# Substitutions in a minibinder against a phospholipid scramblase

The target was a phospholipid scramblase from Cyprinoidei.

Target sequence: MLPETCLSPLEVTAMLSSPNPYHYPSQLEGLTRIERLFVFRDHPECIEVCCEVQPNRSYSVKDDSGNKVFSVTEADDCCGSQYAERFFVMNVTDNLNREVIRLVHPSVCTRCSSHELEVQSPPGTPIGYVRQNWHILLPKFTVENERGEPEFKIMGPSVFWTCCTDVNFELVPLNAAAVERSFGRIINPSYWAGPNPGANFVLEFPSSLQVKMKATVLGACILIHNMYYENKQ

Starting minibinder: MSEKIWSLSREQRRYLRVNYQYAKKNGPASSKAEFLAELRAGLAELKAAGTYSEEEIAAAELLIEVVEALSDEEFEEFMARA

Predicted complex (target, then binder):
């Protein structure tokens, strides 16, 4: 029998198979075990709507228990509407009011970029990108890491949003051309029987997905809402 | 404006506008004729893939039919709406 310092082959395998030990700042550590997030589009209070004041867009992000994990708030438009039709910057704060993620949709002022979204954490430090793979009938996106390397794809439904059905944007491996196998999704539910009823989106991904990629999927959700669910006036 | 527009849902109309604005900005299509060519090529691709339902194919055909029915002027007006 081996002495006290020996690990079994199974224990060694488990240690080597552990999720990536690379830690991001403590602000994102709360995402490590999360497999599901609920995104709510906040609505202005009735008095603000009645006075025709248009506050900046905001979202609330909740876990399975209904606890608010993040607040997402649109920053003021510093470049002006004349440069970009759908430009935005979103600040993501945690429940301690720390700005932990910044979402940047490029404008004409930053037109040298080929991606539709840059996700930063902490603000100023890129951790992921979303590139649109334009197709006339299929909303398709590539999720990239901070080095611009593809990690996976997001495959939207064929063109055909109808009322009363869920709309799914599937997270699929890069090599899923012939056989599609989704490992997660961004859902715009018609009816949601689970926790947090009334969510505009439900994000599902495996707990083993890297935290930076979970944050990037949240960013992709906000981008998809901006592109397809919020029309300009 | 063509009455065939009423055949599209609000979501389908939004999708057409998003895609035309992208195509116009990035160069694949800047006119009705070019956009229709892209739609027809996309439909052919969906049919060749063989993984899409008859309902999905019919919905893509409806988009083409609606766009075809618009004059060039009506098309640009439709695509410019919020």
């Amino acid at each position: 029998m081996l002495p006290e310092t020996c690990l079994s082959p199974l224990e060694v395998t488990a240690m080597l198979s552990s999720p990536n030990p690379y830690h991001y700042p403590s602000q994102l550590e709360g995402l490590t075990r999360i497999e599901r997030l609920f995104v709510f589009r906040d609505h202005p209070e009735c008095i603000e709507v009645c006075c025709e004041v248009q506050p900046n867009r905001s979202y609330s992000v909740k876990d399975d228990s209904g606890n608010k994990v993040f607040s997402v708030t649109e920053a003021d438009d510093c470049c002006g509407s004349q440069y970009a039709e759908r430009f935005f910057v979103m600040n993501v704060t945690d429940n301690l009011n720390r700005e932990v993620i910044r979402l940047v949709h490029p404008s004409v002022c930053t037109r040298c970029s080929s991606h539709e979204l840059e996700v930063q954490s902490p603000p100023g430090t890129p951790i992921g990108y979303v590139r649109q793979n334009w197709h006339i009938l299929l909303p398709k996106f590539t999720v990239e890491n901070e080095r611009g390397e593809p990690e996976f794809k997001i495959m939207g439904p064929s063109v055909f949003w109808t009322c009363c059905t869920d709309v799914n944007f599937e997270l699929v491996p890069l090599n899923a051309a012939a056989v599609e196998r989704s490992f997660g999704r961004i859902i715009n539910p018609s009816y949601w029987a689970g926790p947090n009823p009334g969510a505009n989106f439900v994000l599902e991904f495996p707990s083993s997905l890297q935290v930076k990629m979970k944050a990037t999927v949240l960013g992709a959700c906000i981008l998809i809402h901006n592109m397809y669910y919020e029309n300009k006036q | 404006m063509s009455e065939k527009i009423w055949s599209l849902s609000r979501e389908q109309r939004r999708y057409l506008r998003v895609n035309y604005q992208y195509a116009k900005k990035n160069g694949p299509a800047s006119s009705k004729a070019e956009f229709l060519a892209e739609l027809r090529a996309g439909l052919a691709e969906l049919k060749a893939a063989g993984t899409y339902s008859e309902e999905e194919i019919a919905a893509a055909e409806l988009l083409i039919e609606v766009v075809e029915a618009l004059s060039d002027e009506e098309f640009e007006e439709f695509m410019a709406r919020a």

All structures and binding outcomes here were computed rather than measured.

## Asn19His, Phe35Tyr, Ala59Ile and Leu63Val

The mutant combining Asn19His, Phe35Tyr, Ala59Ile and Leu63Val was expected to bind more weakly than the starting design, which remained the incumbent. Binder Asn19 had hydrogen-bonded to target Trp134, while the other three had rested against target Ile136, Phe160 and Val159, respectively. The mutant could not be placed reliably, leaving the cause unclear.

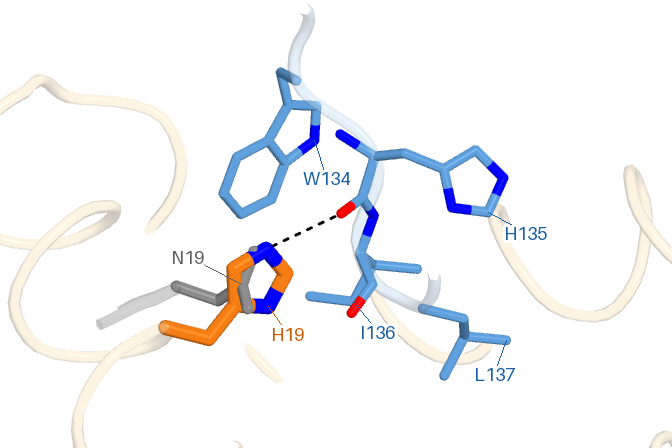
Asn19His, with the old side chain gray, the new one orange, and target Trp134, His135, Ile136 and Leu137 blue. Dashes in these pictures mark polar contacts in a single prediction; the description keeps to bonds found in a majority of the models.

## Tyr52Ser

Tyr52Ser left expected binding about the same and was not kept. The binder's loop tyrosine had leaned on target Leu138, whereas serine only grazed target Ser158. In this pose, the ring seemed dispensable.

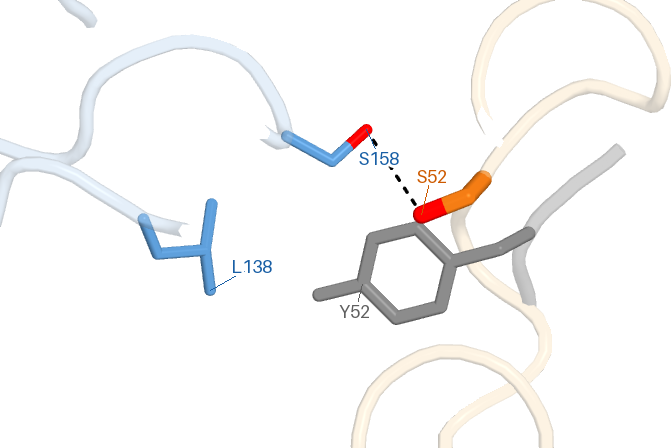
Tyr52Ser beside target Leu138 and Ser158.

## Asn19Gly, Glu38Asp, Leu39Pro and Glu56Arg

Together, Asn19Gly, Glu38Asp, Leu39Pro and Glu56Arg were expected to make a far weaker binder. The original residues had engaged target Trp134, Ile136 and Ser158, but no dependable pose emerged for their replacements. Glycine and proline may have destabilized their helices, although neither was tested alone.

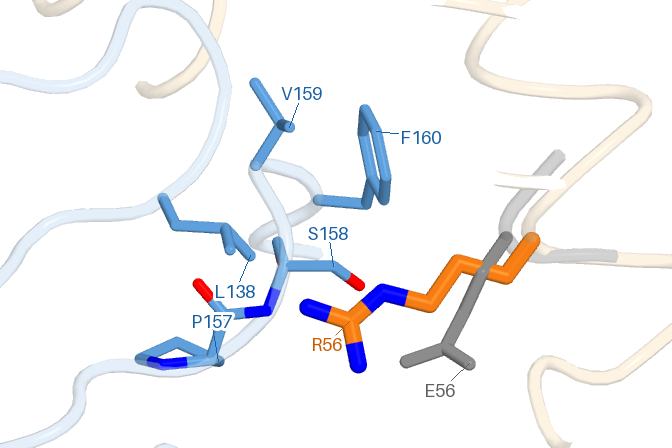
Glu56Arg, overlaid on the incumbent's pose, near target Leu138, Ser158 and Phe160.

## Glu38Lys

Glu38Lys, in the binder's third helix, was expected to give a far stronger binder and became the incumbent. Glutamate had lain against target Ile136; lysine lay against target Trp134, plausibly because a long, positively charged side chain suits an aromatic ring.

The pose shifted too. Binder Asn19 traded its hydrogen bond with target Trp134 for one to the target's His135 backbone, and binder Lys25 gained a salt bridge with target Glu116. The benefit may have come partly from this repositioning.

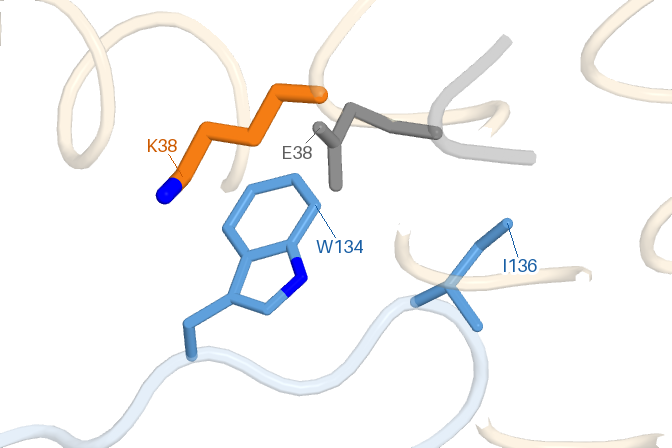
Glu38Lys with target Trp134 and Ile136.

## Leu39Tyr

Added to the Lys38 incumbent, Leu39Tyr was expected to weaken binding. Both side chains reached from the third helix to target Trp134 and Ile136, so the contacts did not explain the decline.

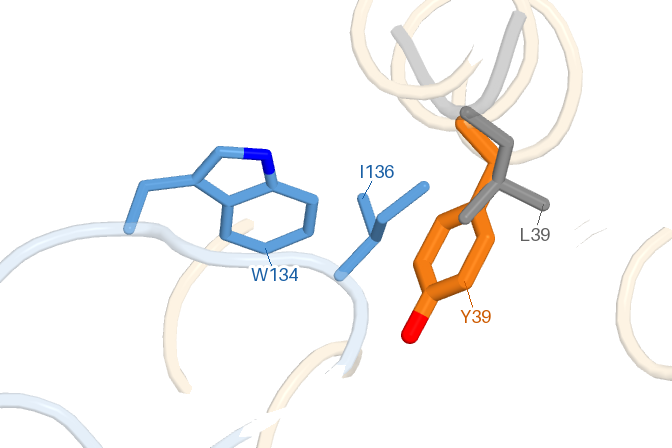
Leu39Tyr beside target Trp134 and Ile136.

## Tyr22Glu

A weaker binder was expected from Tyr22Glu, in the second helix. Tyrosine had covered target Gln132, Asn133 and Trp134. Glutamate lost the Asn133 contact and brought a negative charge near target Glu116, suggesting that repulsion compounded the loss of the ring.

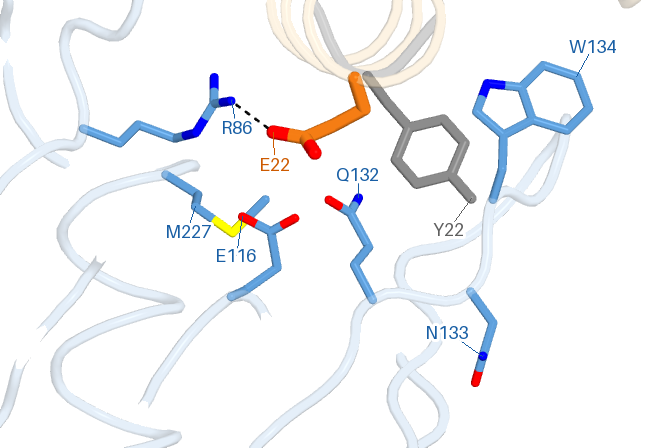
Tyr22Glu among target Glu116, Gln132, Asn133 and Trp134.

## Glu56Asn

The Glu56Asn mutant was expected to be a much weaker binder. From the fourth helix, glutamate had touched target Leu137 and hydrogen-bonded to target Ser158. Asparagine merely brushed Ser158 in a shifted pose, perhaps lacking the reach or charge to hold this edge.

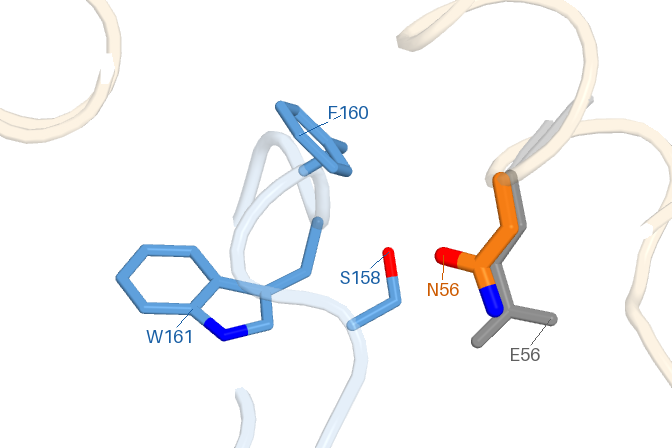
Glu56Asn near target Ser158, Phe160 and Trp161, with the old binder overlaid on the new pose.

## Leu39Ala

With Leu39Ala, expected binding became far weaker. Alanine retained contact with target Ile136 but lost target Trp134, and the pose moved, breaking the hydrogen bond between binder Tyr52 and target His135. A methyl group was probably too small to span both hydrophobic neighbors.

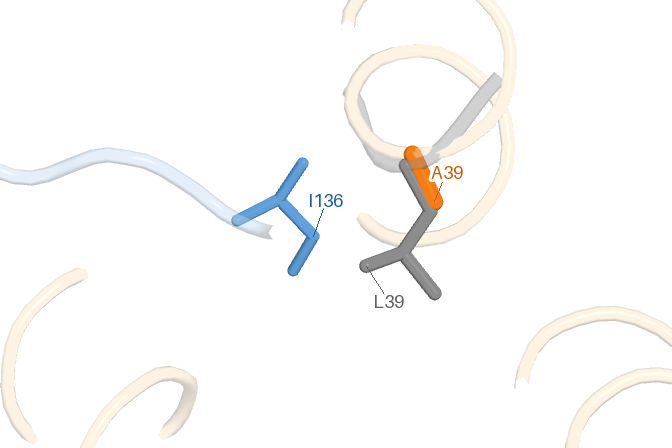
Leu39Ala beside target Ile136, with the old binder overlaid on the new pose.

## Leu39Phe

Leu39Phe was expected to produce a far weaker binder. The ring met target Ile136 and Leu137 instead of Trp134 and Ile136, and binder Tyr52 again lost target His135 as the pose shifted. With alanine and tyrosine also disfavored, leucine's shape appeared to matter beyond its hydrophobicity.

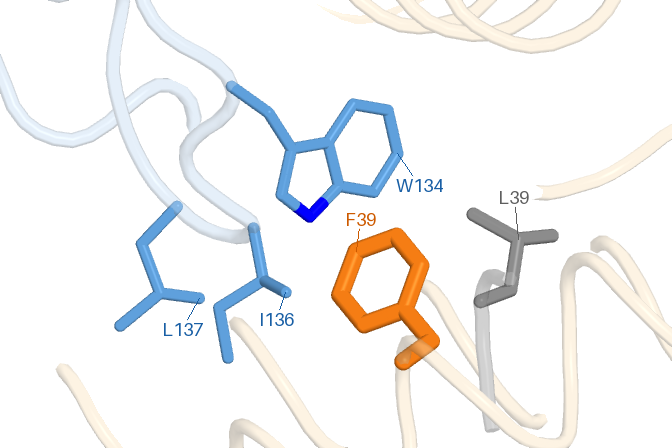
Leu39Phe with target Trp134, Ile136 and Leu137.

## Tyr15Phe, Lys38Asp, Tyr52Ala and Glu56Lys

Combining Tyr15Phe, Lys38Asp, Tyr52Ala and Glu56Lys was expected to weaken binding greatly. The substitutions reversed two charges and removed groups that had hydrogen-bonded to target His135, Leu138 and Ser158. The new pose was too uncertain to interpret.

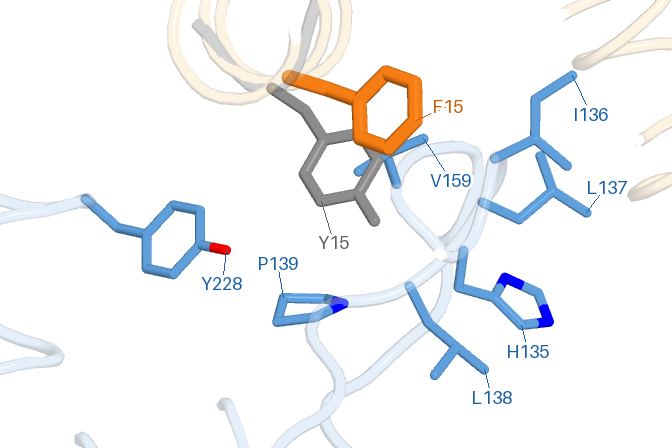
Tyr15Phe, overlaid on the incumbent's pose, near target His135 through Pro139, Val159 and Tyr228.

## Gln12Glu, Asn19Asp, Gln21Val and Ala60Lys

The mutant carrying Gln12Glu, Asn19Asp, Gln21Val and Ala60Lys was expected to bind far more weakly. Binder Glu12 gained a hydrogen bond to target Trp161, and binder Lys60 bonded to the backbone of target Leu137 and Ser158. However, binder positions 15 and 19 lost their bonds to the target's His135 backbone. Lysine may have displaced the binder where alanine had fitted against target Ile136 and Leu137, though its effect was not isolated.

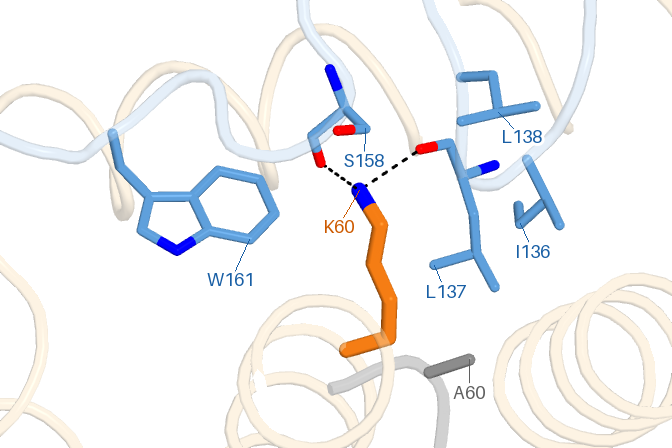
Ala60Lys among target Ile136, Leu137, Ser158 and Trp161.

## Tyr15Phe, Tyr22Arg, Lys38Asp and Gly42Ala

Tyr15Phe, Tyr22Arg, Lys38Asp and Gly42Ala together yielded a much weaker expected binder. Binder Arg22 formed salt bridges with target Glu85 and Glu116, but binder positions 35, 38 and 39 all lost target Trp134 in the altered pose. The new charge pairs apparently could not offset the losses.

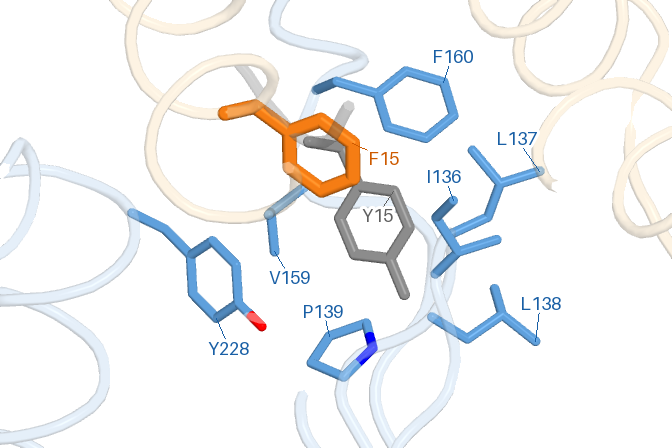
Tyr15Phe near target Leu137, Val159, Phe160 and Tyr228.

## Phe35Trp, Lys38Tyr, Leu43Phe and Glu56Asn

With Phe35Trp, Lys38Tyr, Leu43Phe and Glu56Asn, the design was expected to be a weaker binder. Binder Tyr38 contacted target Trp134 and Ile136, while position 35 moved from the former to the latter. Binder Asn56 lacked the hydrogen bond to target Ser158, as it had when tested alone, making it a plausible contributor.

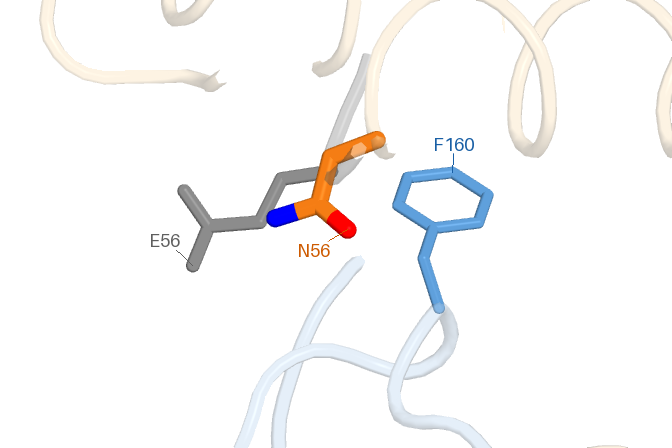
Glu56Asn beside target Phe160, with the old binder overlaid on the new pose.

## Lys25His

The Lys25His mutant was expected to bind about as well as the incumbent, which stayed in place. Histidine gave up the salt bridge to target Glu116 and only skimmed target Arg111. That bridge may have added little, or a new contact between binder Glu11 and target Trp161 may have compensated.

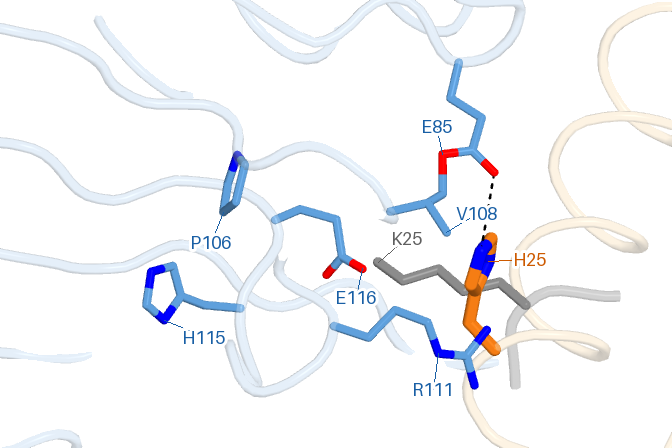
Lys25His near target Arg111, His115 and Glu116.

## Tyr52Leu

Tyr52Leu was expected to make the binder far weaker. Tyrosine had both nestled against and hydrogen-bonded to target His135; leucine did neither and scarcely reached target Leu137. Serine had been tolerated here before Glu38Lys, which suggested that tyrosine became important once the shifted pose paired it with His135.

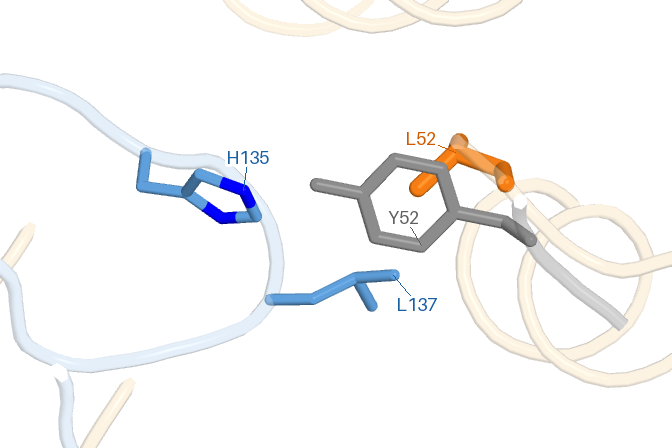
Tyr52Leu with target His135 and Leu137.

## Tyr52Phe, Glu56Ser, Ala59Gly and Leu63Lys

For Tyr52Phe, Glu56Ser, Ala59Gly and Leu63Lys together, much weaker binding was expected. Binder Ser56 still hydrogen-bonded to target Ser158, but binder Phe52 lost target His135. Binder Gly59 largely let go of target Phe160, which binder Lys63 now contacted. The missing hydroxyl and a more flexible fourth helix could both have contributed.

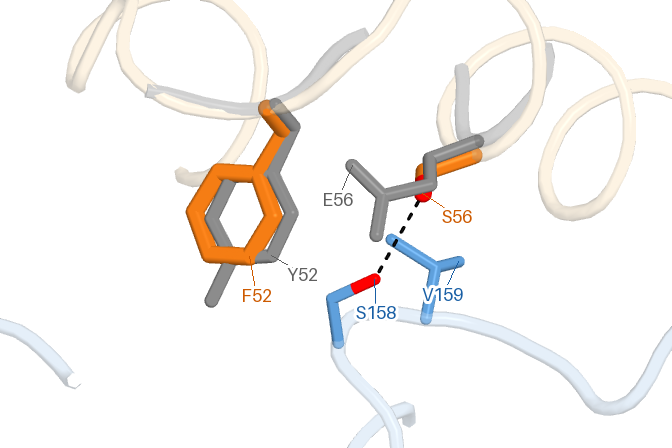
Glu56Ser and Tyr52Phe near target Ser158 and Val159, with the old binder overlaid on the new pose.

## Tyr15Trp

Tyr15Trp, in the second helix, was expected to give a far weaker binder. Tyrosine had sat among target Ile136 through Pro139, Val159 and Tyr228, hydrogen-bonding to the backbone of target His135 and Leu138. Tryptophan bonded to the target's Ile136 backbone instead and exchanged Val159 for Phe160. Most packing survived, so a poorer fit for the larger ring was only a tentative explanation.

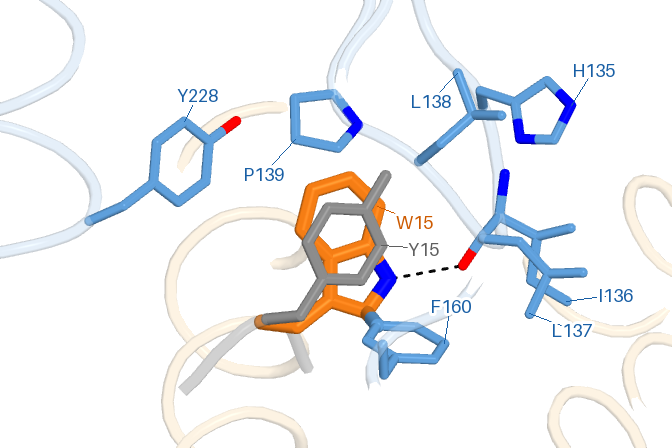
Tyr15Trp among target His135 through Pro139, Phe160 and Tyr228.

## Arg14Gln, Tyr15Phe, Gln21Arg and Ala82Asn

The combination of Arg14Gln, Tyr15Phe, Gln21Arg and Ala82Asn was expected to be a stronger binder and replaced the incumbent. Binder Phe15 lost tyrosine's hydrogen bonds but kept most of its hydrophobic neighbors. At binder position 14, the hydrogen bond moved from the backbone of target Tyr228 to that of Met227, while binder Arg21 settled against target Ala84.

At the binder's tip, Asn82 made a backbone-to-backbone hydrogen bond with target Lys232, and binder Arg17 and Arg81 gained bonds to target Gln233. Closer engagement of the target's tail may explain the gain, but no substitution could be credited alone.

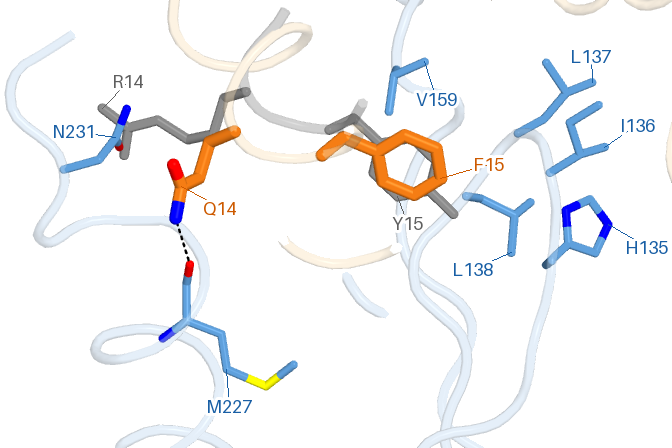
Tyr15Phe and Arg14Gln with target His135 through Leu138, Val159, Met227 and Asn231.

## The resulting design

The best design carried Arg14Gln, Tyr15Phe, Gln21Arg, Glu38Lys and Ala82Asn. Its interface was predicted with confidence, and it was expected to be a far stronger binder than the start.

Final sequence: MSEKIWSLSREQRQFLRVNYRYAKKNGPASSKAEFLAKLRAGLAELKAAGTYSEEEIAAAELLIEVVEALSDEEFEEFMARN

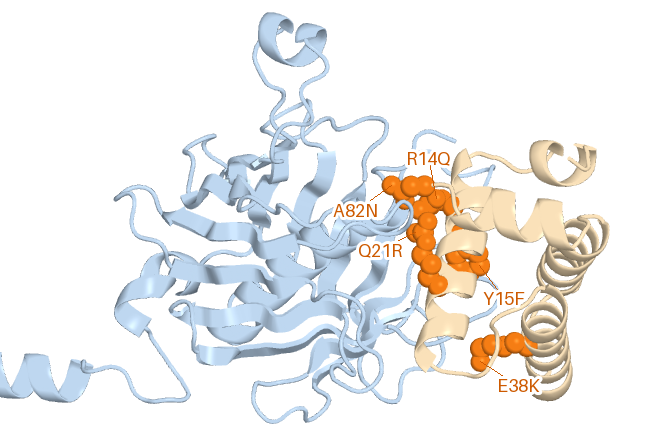
The final complex, with the target pale blue, the binder pale orange and the substituted side chains as orange spheres.

## What this target wanted

The predictions favored close packing around the target loop from Trp134 to Pro139. On the binder, that meant lysine at 38 and tyrosine at 22 against target Trp134, leucine at 39 spanning target Trp134 and Ile136, and phenylalanine or tyrosine at 15. Around this core, they favored binder Tyr52 hydrogen-bonding to target His135 and glutamate at 56 beside target Leu137. Polar contacts from binder positions 14, 17, 81 and 82 to the target's tail were supported only as a group.

The predictions argued against tryptophan at binder position 15, alanine or aromatic rings at 39, glutamate at 22 near target Glu116, asparagine at 56 and, once Lys38 was present, leucine at 52. New salt bridges or hydrogen bonds did not rescue mutants that loosened their hold on the central loop.